# Substitutions in a minibinder against bacterial hemerythrin

The target was bacterial hemerythrin.

Target sequence: MNITQALVDHHGVLRQLFEQSKTNIAVADDFIRHLTVHHTMEEKYFYDILEGEAQAHKKALEAVNEHHIIEMIIKDLQRFPRDHENFAIKVESLGEYTTHHLDEEETVIFPMAEQLLPPENQATLGTLFAQAKTMLLGITLPPVPGKAGSKAGKALIGAKKKEAPVKPAAVETRTLPPDLGIGSLRK

Starting binder: SSEIEKEIAALLKKYLKVKGLDVEEYEDDIEELVDSVKEYKKENPDATNEELAARMFFMAWNFLN

Predicted complex (target, then binder):
Amino acid sequence: MNITQALVDHHGVLRQLFEQSKTNIAVADDFIRHLTVHHTMEEKYFYDILEGEAQAHKKALEAVNEHHIIEMIIKDLQRFPRDHENFAIKVESLGEYTTHHLDEEETVIFPMAEQLLPPENQATLGTLFAQAKTMLLGITLPPVPGKAGSKAGKALIGAKKKEAPVKPAAVETRTLPPDLGIGSLRK
Amino acid sequence: SSEIEKEIAALLKKYLKVKGLDVEEYEDDIEELVDSVKEYKKENPDATNEELAARMFFMAWNFLN
């Protein structure tokens, strides 16, 4: 499976999780976790490579800037009271912005990358993306045991520390929403 | 078991070429990573080849960049 196909397959999972969150807000945690892992691995195994291609350089930087915007939306959401009526509306805003970003990748950026990158490199990157995604989602690997004394063992420990967005960022400061006539969407 | 480490190492060398990096500069680092996976297998005898590959590739990415 090449890198663009691996990315599109995970986009399908993200879209499904977003749709599910509309009727079950508890799914928002899985949506955010998958989205965070997706963008982390996409930057490492796709955009870092694509930035080196002159024809795609600007597009790659723009896409990564959009990842940073999404990350800021996620941080805002993680600090927001989950029992507030606006929480679900913030999740929907995140999902809609994300969907637009994914659509642009699939229609513009991924076709461009498929023309610019050698097929063998696309296959190598796709394998790396899938393996790293599996590790970060914690589907197949337990937490790292004790350290080895080697340089590679130290890298293993460092990777574990950044592996999962297991986030305590539930800031319980009840920031009251502005009652500025947002009307029927507020409770 | 030893075959999975060789397959992973070969794929890491291909990745270095994709990044435009000199494979020879990383040979010792790759060998250390392979040795780390061997140590992990000793501590985790139930680990599957799939788990070892995923762990090694993720470690290599963070290690190399």

All structures and binding effects described here were predicted by computation, and none was measured at the bench.

## The binder's second and third helices

The first mutant, E32S/A53Q, was expected to bind about as well as the starting design. On helix 2, S32 gave up the glutamate's faint contact with target K151 and A152, while on helix 3, Q53 hydrogen-bonded to target Q131, which alanine had only grazed. Gain and loss may have cancelled, and neither substitution was kept.

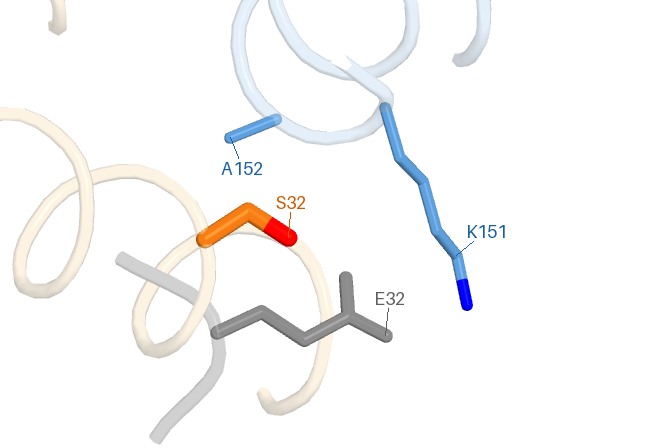
E32S near target K151 and A152, with the old side chain gray, the new one orange and target residues blue. Each close-up shows one of several predicted models, with close polar atoms joined by dashes; some don't hold up in repeat predictions, and the text doesn't count them.

W61M, on helix 3, also left predicted binding about level and was set aside. Tryptophan had rested against target K44 and Y45. Methionine kept both and reached target M41, and the binder shifted so that its R55 met target M135. A flexible nonpolar chain apparently served as well as the large ring.

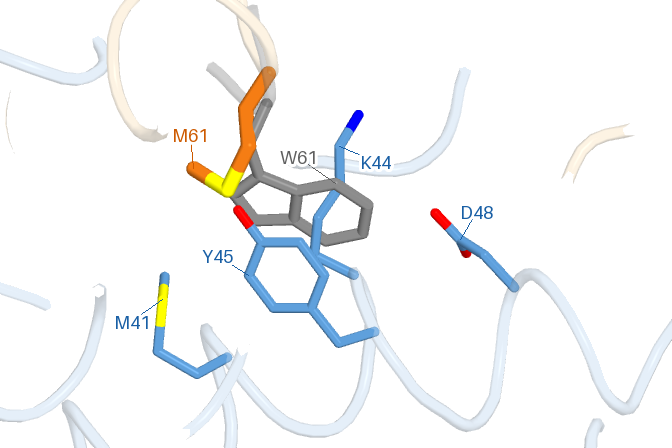
W61M beside target M41, K44, Y45 and D48.

With E51Q, on the same helix, the mutant was expected to be neither a stronger nor a weaker binder. Neither side chain held a lasting contact with the target, which may explain why removing the charge mattered little. The starting design remained the running best.

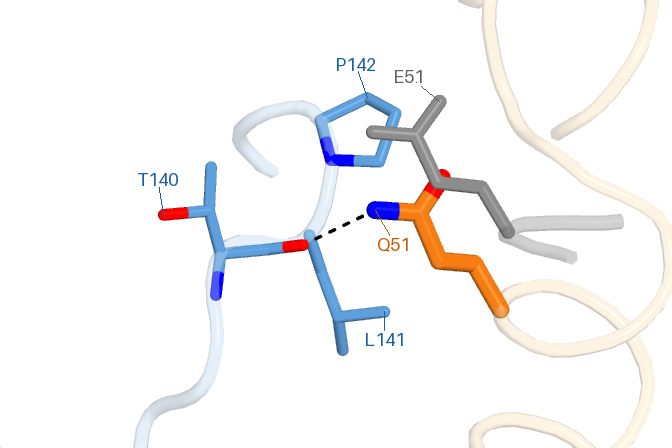
E51Q with target T140, L141 and P142.

## Helix 1 and the target's helical face

K14H/S36T was expected to be a weaker binder and was dropped. K14, on helix 1, had only brushed target T124, and S36, on helix 2, had no regular partner. The mutant could not be placed reliably on the target, so the contacts left the loss unexplained.

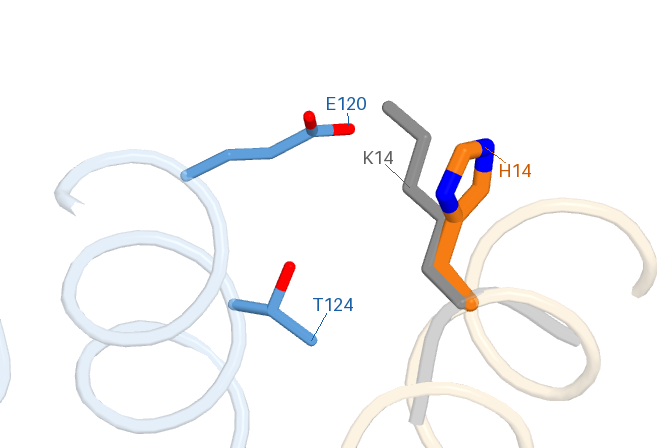
K14H near target E120 and T124, with the mutant laid onto the earlier design's pose.

Little change in binding was expected from K19L/F63Y, which was not retained. On helix 1, lysine had lain against target I49, whereas leucine hardly reached it despite being more hydrophobic. On helix 3, Y63 lost the phenylalanine's marginal contact with target A152.

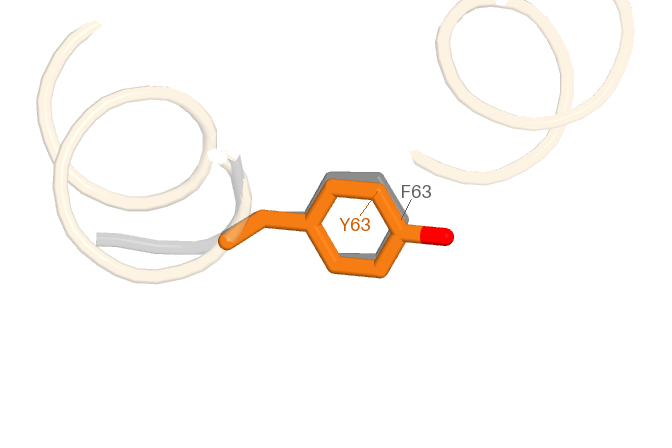
F63Y, with the old binder laid onto the new pose and no target residue close enough to draw.

V18I/N44Y was expected to be a stronger binder and became the running best. On helix 1, isoleucine kept valine's contacts with target I49, N121 and L125 and added T124, so its extra carbon plausibly filled that patch better. Binder position 44, in a loop, had no persistent contact before or after, and binder W61 lost target Y45 as the pose moved. The contacts pointed toward V18I, but it was not tested alone.

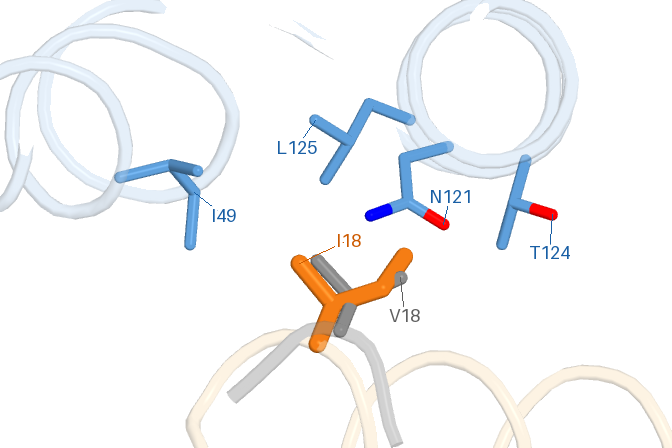
V18I among target I49, N121, T124 and L125.

Adding F57L/W61M on helix 3 gave what was expected to be a stronger binder, and both were carried forward. F57 had touched target Y45, L128 and A132, while L57 sat against Q131 and A132. W61 had leaned on target T40 and K44, while M61 lay against M41 and K44 and formed a backbone hydrogen bond with K44. Replacing both rings with smaller nonpolar chains may have let the helix settle better. W61M alone had been neutral in the starting design, so the gain could reflect F57L, the pairing or the changed background.

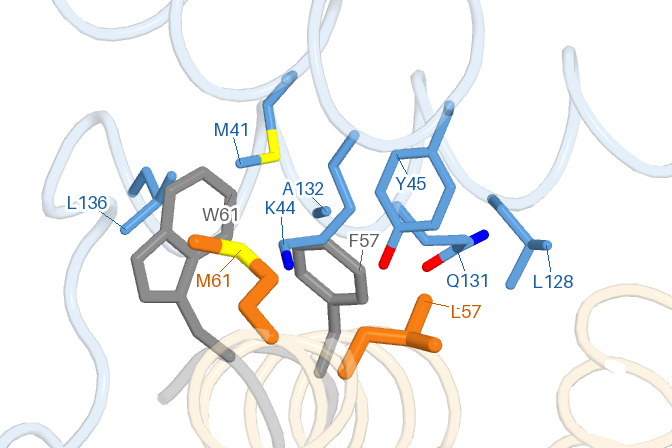
F57L/W61M with target M41, K44, Y45, L128, Q131 and A132.

A stronger binder was also expected from I8Q/E51Q, the next running best. On helix 1, Q8 hydrogen-bonded to target Q131, something isoleucine's side chain cannot do. Q51 kept the glutamate's contact with target L141 and added I139, which binder E50 now met too. Meanwhile, binder K14 left target T124, and binder Y44 lost a contact it had acquired with target P145. The earlier neutral E51Q result suggested a role for Q8, although position 51 had not been engaged with the target then.

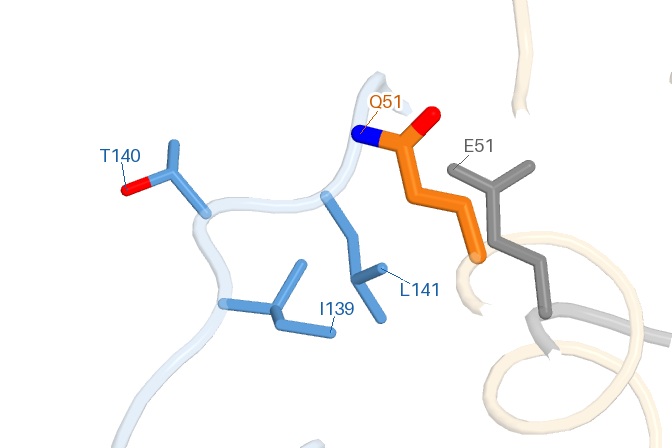
E51Q beside target I139, T140 and L141.

## The target's proline-rich loop and the helix before it

Y26H/Y40E, both on helix 2, was expected to be a far weaker binder and was rejected. Position 26 had no stable contact either way. Y40, however, had lain against target P142, V144 and P145 and hydrogen-bonded to the P142 backbone. Glutamate lost all of this and merely skimmed target A152, while binder E50 came off target I139. Losing Y40 was the likelier cause, since aromatic rings stack well on prolines and a charged carboxylate cannot donate a hydrogen bond as tyrosine does.

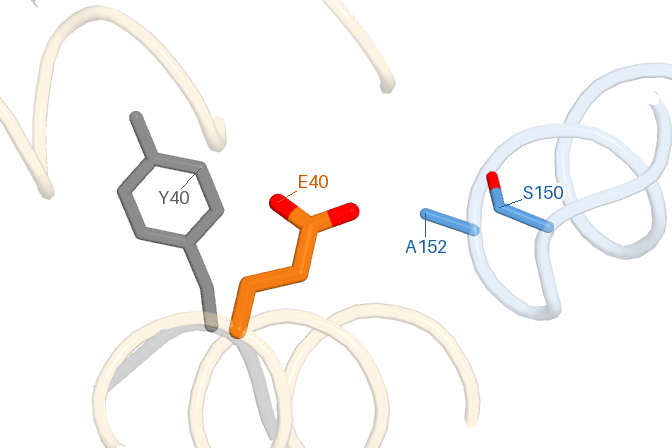
Y40E near target S150 and A152, with the old binder laid onto the new pose.

A53S/F58S, on helix 3, was expected to bind much like the running best and was not adopted. Position 53 still only grazed target Q131. S58 preserved the contact with target M135, although binder L57 lost one it had by then made with target L128. The ring at 58 seemed dispensable in this background.

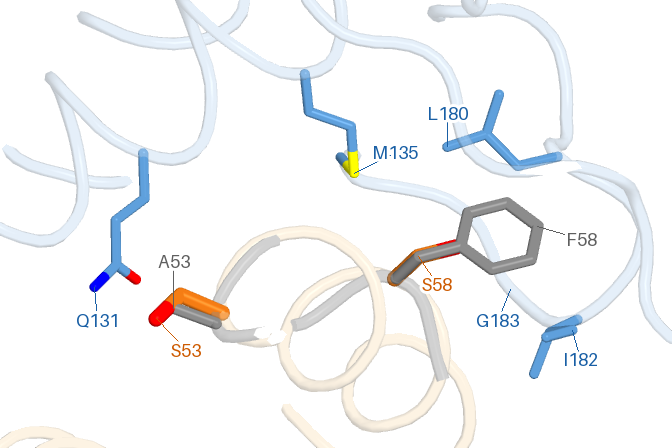
A53S/F58S with target Q131 and M135, the old binder laid onto the new pose.

The reversion Y44N made no real difference to expected binding, so Y44 stayed. In the running best, this loop tyrosine now touched target P142 and P143 and hydrogen-bonded to the P143 backbone. Asparagine instead touched target P142 and P145, apparently an adequate exchange. This also fitted the idea that V18I had supplied the earlier gain.

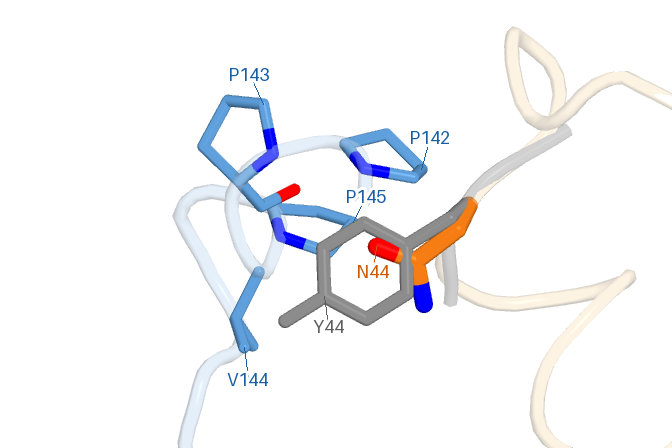
Y44N along target P142 to P145, with the old binder laid onto the new pose.

E50Q/F58V, on helix 3, was likewise expected to be a comparable binder and was left behind. Q50 traded the glutamate's packing against target I139 for a light touch on T134. Valine at 58 still met target M135, as phenylalanine and serine had, again suggesting a tolerant position.

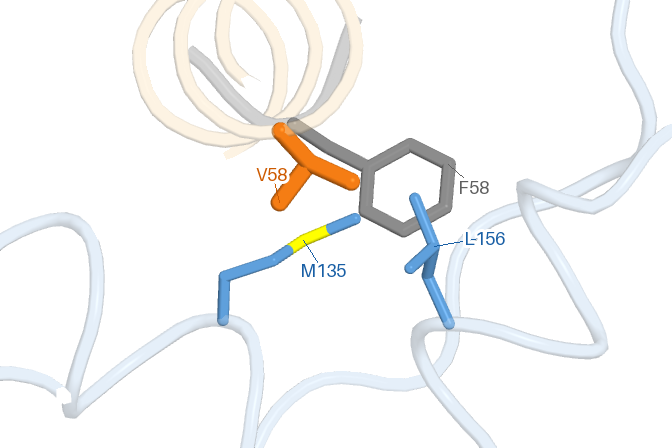
F58V with target M135 and L156.

R55Y, also on helix 3, was expected to make a stronger binder and joined the running best. Arginine had contacted target L141 and V144, whereas tyrosine lay against V144 and P145. As the pose adjusted, binder Q51 gained a hydrogen bond to the target T140 backbone, binder A54 reached target I139, and binder M61 reached target M135. In exchange, Q51 left target L141 and binder L57 left target L128. The gain belonged to this single substitution, probably because a flat ring suited the nonpolar valine and proline better than a charged group did, and helped reseat the helix.

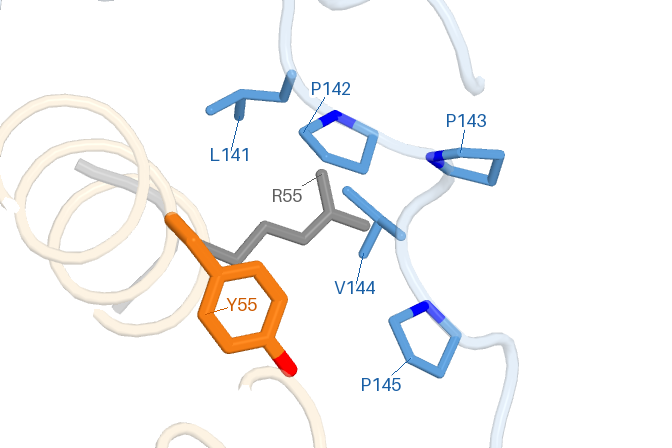
R55Y along the target loop from L141 to P145.

## The middle of the interface and the end of helix 3

L11V/A54S was expected to be a weaker binder and was discarded. On helix 1, leucine had spanned target T124, T127 and L128, but the shorter valine reached only L128. On helix 3, alanine had nestled against target M135 and I139, whereas serine made only glancing contact with Q131, T134 and M135. Binder Q51 also lost its hydrogen bond to target T140. Shorter reach at 11, a hydroxyl in nonpolar surroundings at 54, or both could have been responsible.

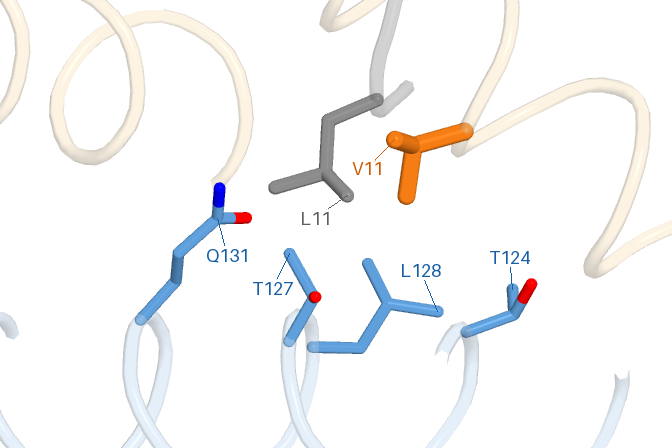
L11V beside target T124, T127, L128 and Q131.

A weaker binder was also expected from A54S/F58S, so the running best stood. Both serines touched target M135, but position 54 lost target I139 and position 58 lost target V144. Binder M61 slipped off target M41, while Q51 regained target L141. The earlier tolerance of F58S cast suspicion on A54S, though F58 had since picked up target V144 and might have become more important.

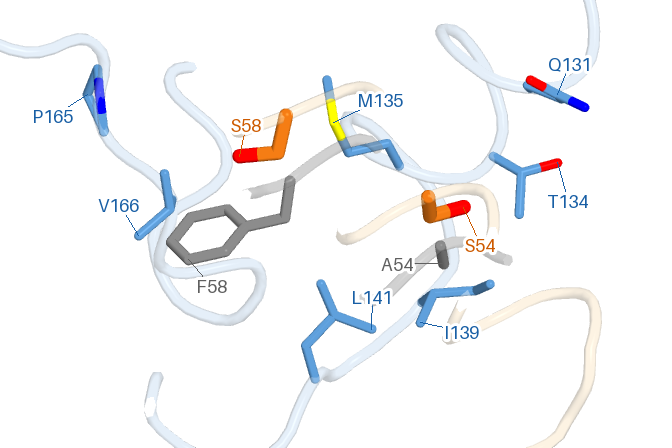
A54S/F58S with target Q131, T134, M135, I139 and L141.

The L11V/F63M mutant was expected to bind more weakly and was not kept. V11 held target T127 and L128 but missed T124. Near the end of helix 3, F63 had rested on target K151 and A155, while methionine found no consistent partner. Binder K14 picked up target T124, but binder A54 lost target I139, and M61 lost target M41 and M135. Both mutants containing V11 fared worse, which suggested a preference for leucine without isolating it.

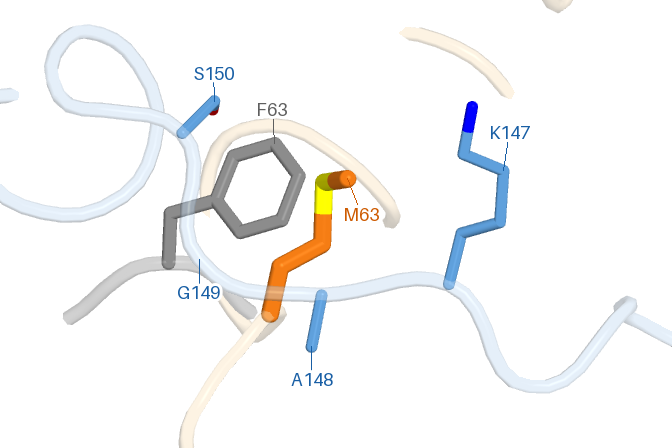
F63M near target K147 to S150, with the old binder laid onto the new pose.

For N62V, on helix 3, expected binding was essentially unchanged, and asparagine was retained. N62 had made no sustained contact, and valine only brushed target A152. Binder E43 gained target P145 as A54 lost target I139. Position 62 probably lay too far toward the edge for a nonpolar side chain to help.

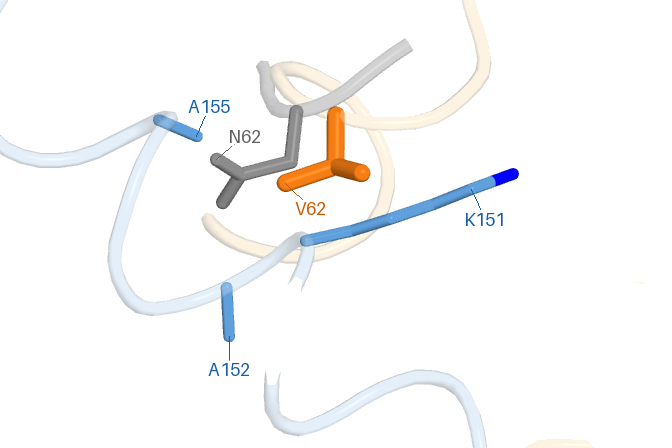
N62V near target K151, A152 and A155, with the old binder laid onto the new pose.

I30P/A54L was expected to be a much weaker binder and was rejected. No dependable bound arrangement emerged, so any explanation was tentative. I30 had not engaged the target, but proline lacks a backbone amide hydrogen and could have disrupted helix 2. Leucine may also have been too bulky for the space alanine occupied against target M135 and I139.

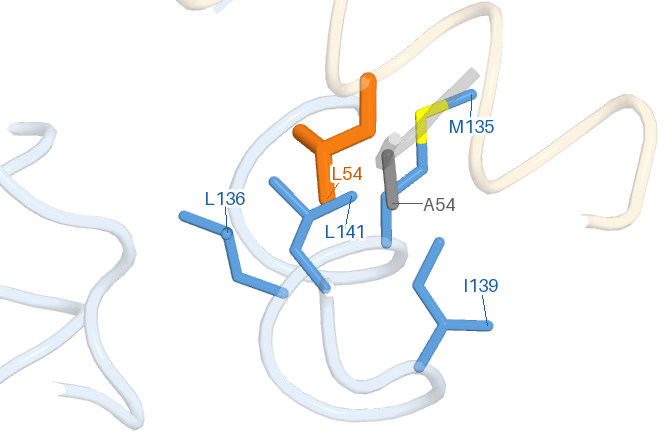
A54L with target M135, L136, I139 and L141.

## The whole interface

The overall best design carried I8Q/V18I/N44Y/E51Q/R55Y/F57L/W61M. It was expected to be a far stronger binder than the start, and its interface was predicted with confidence.

Final binder: SSEIEKEQAALLKKYLKIKGLDVEEYEDDIEELVDSVKEYKKEYPDATNEQLAAYMLFMAMNFLN

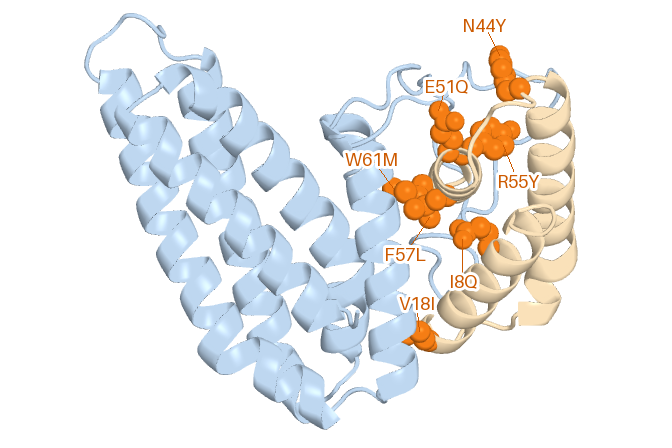
The final complex, with the target pale blue, the binder pale orange and side chains that differ from the start as orange spheres.

Against the target's helices, the predictions favored mostly medium-sized nonpolar side chains: binder L11 on target T124, T127 and L128, I18 on target I49 and L125, L57 on target A132 and M135, and M61 on target M41 and M135. Binder Y15, never varied, covered target Y45, L125 and L128. Polar links accompanied this packing, with binder Q8 hydrogen-bonded to target Q131, Q51 to the target T140 backbone, and binder K19 in a salt bridge with target D48.

Along the target's loop, they favored aromatic rings, especially binder Y40 and Y55 against the stretch from target P142 to P145, and possibly F63 against target K151 and A155. Small, nonpolar A54 appeared to suit the space beside target M135 and I139, while binder positions 44, 50, 53 and 62 were more forgiving, as was 58 before R55Y.

The substitutions to avoid, all inferred from paired changes, were an acid at binder position 40, a shorter chain at 11, a polar or bulky residue at 54, and proline within helix 2. The predictions also disfavored K14H/S36T, for no reason evident in the contacts.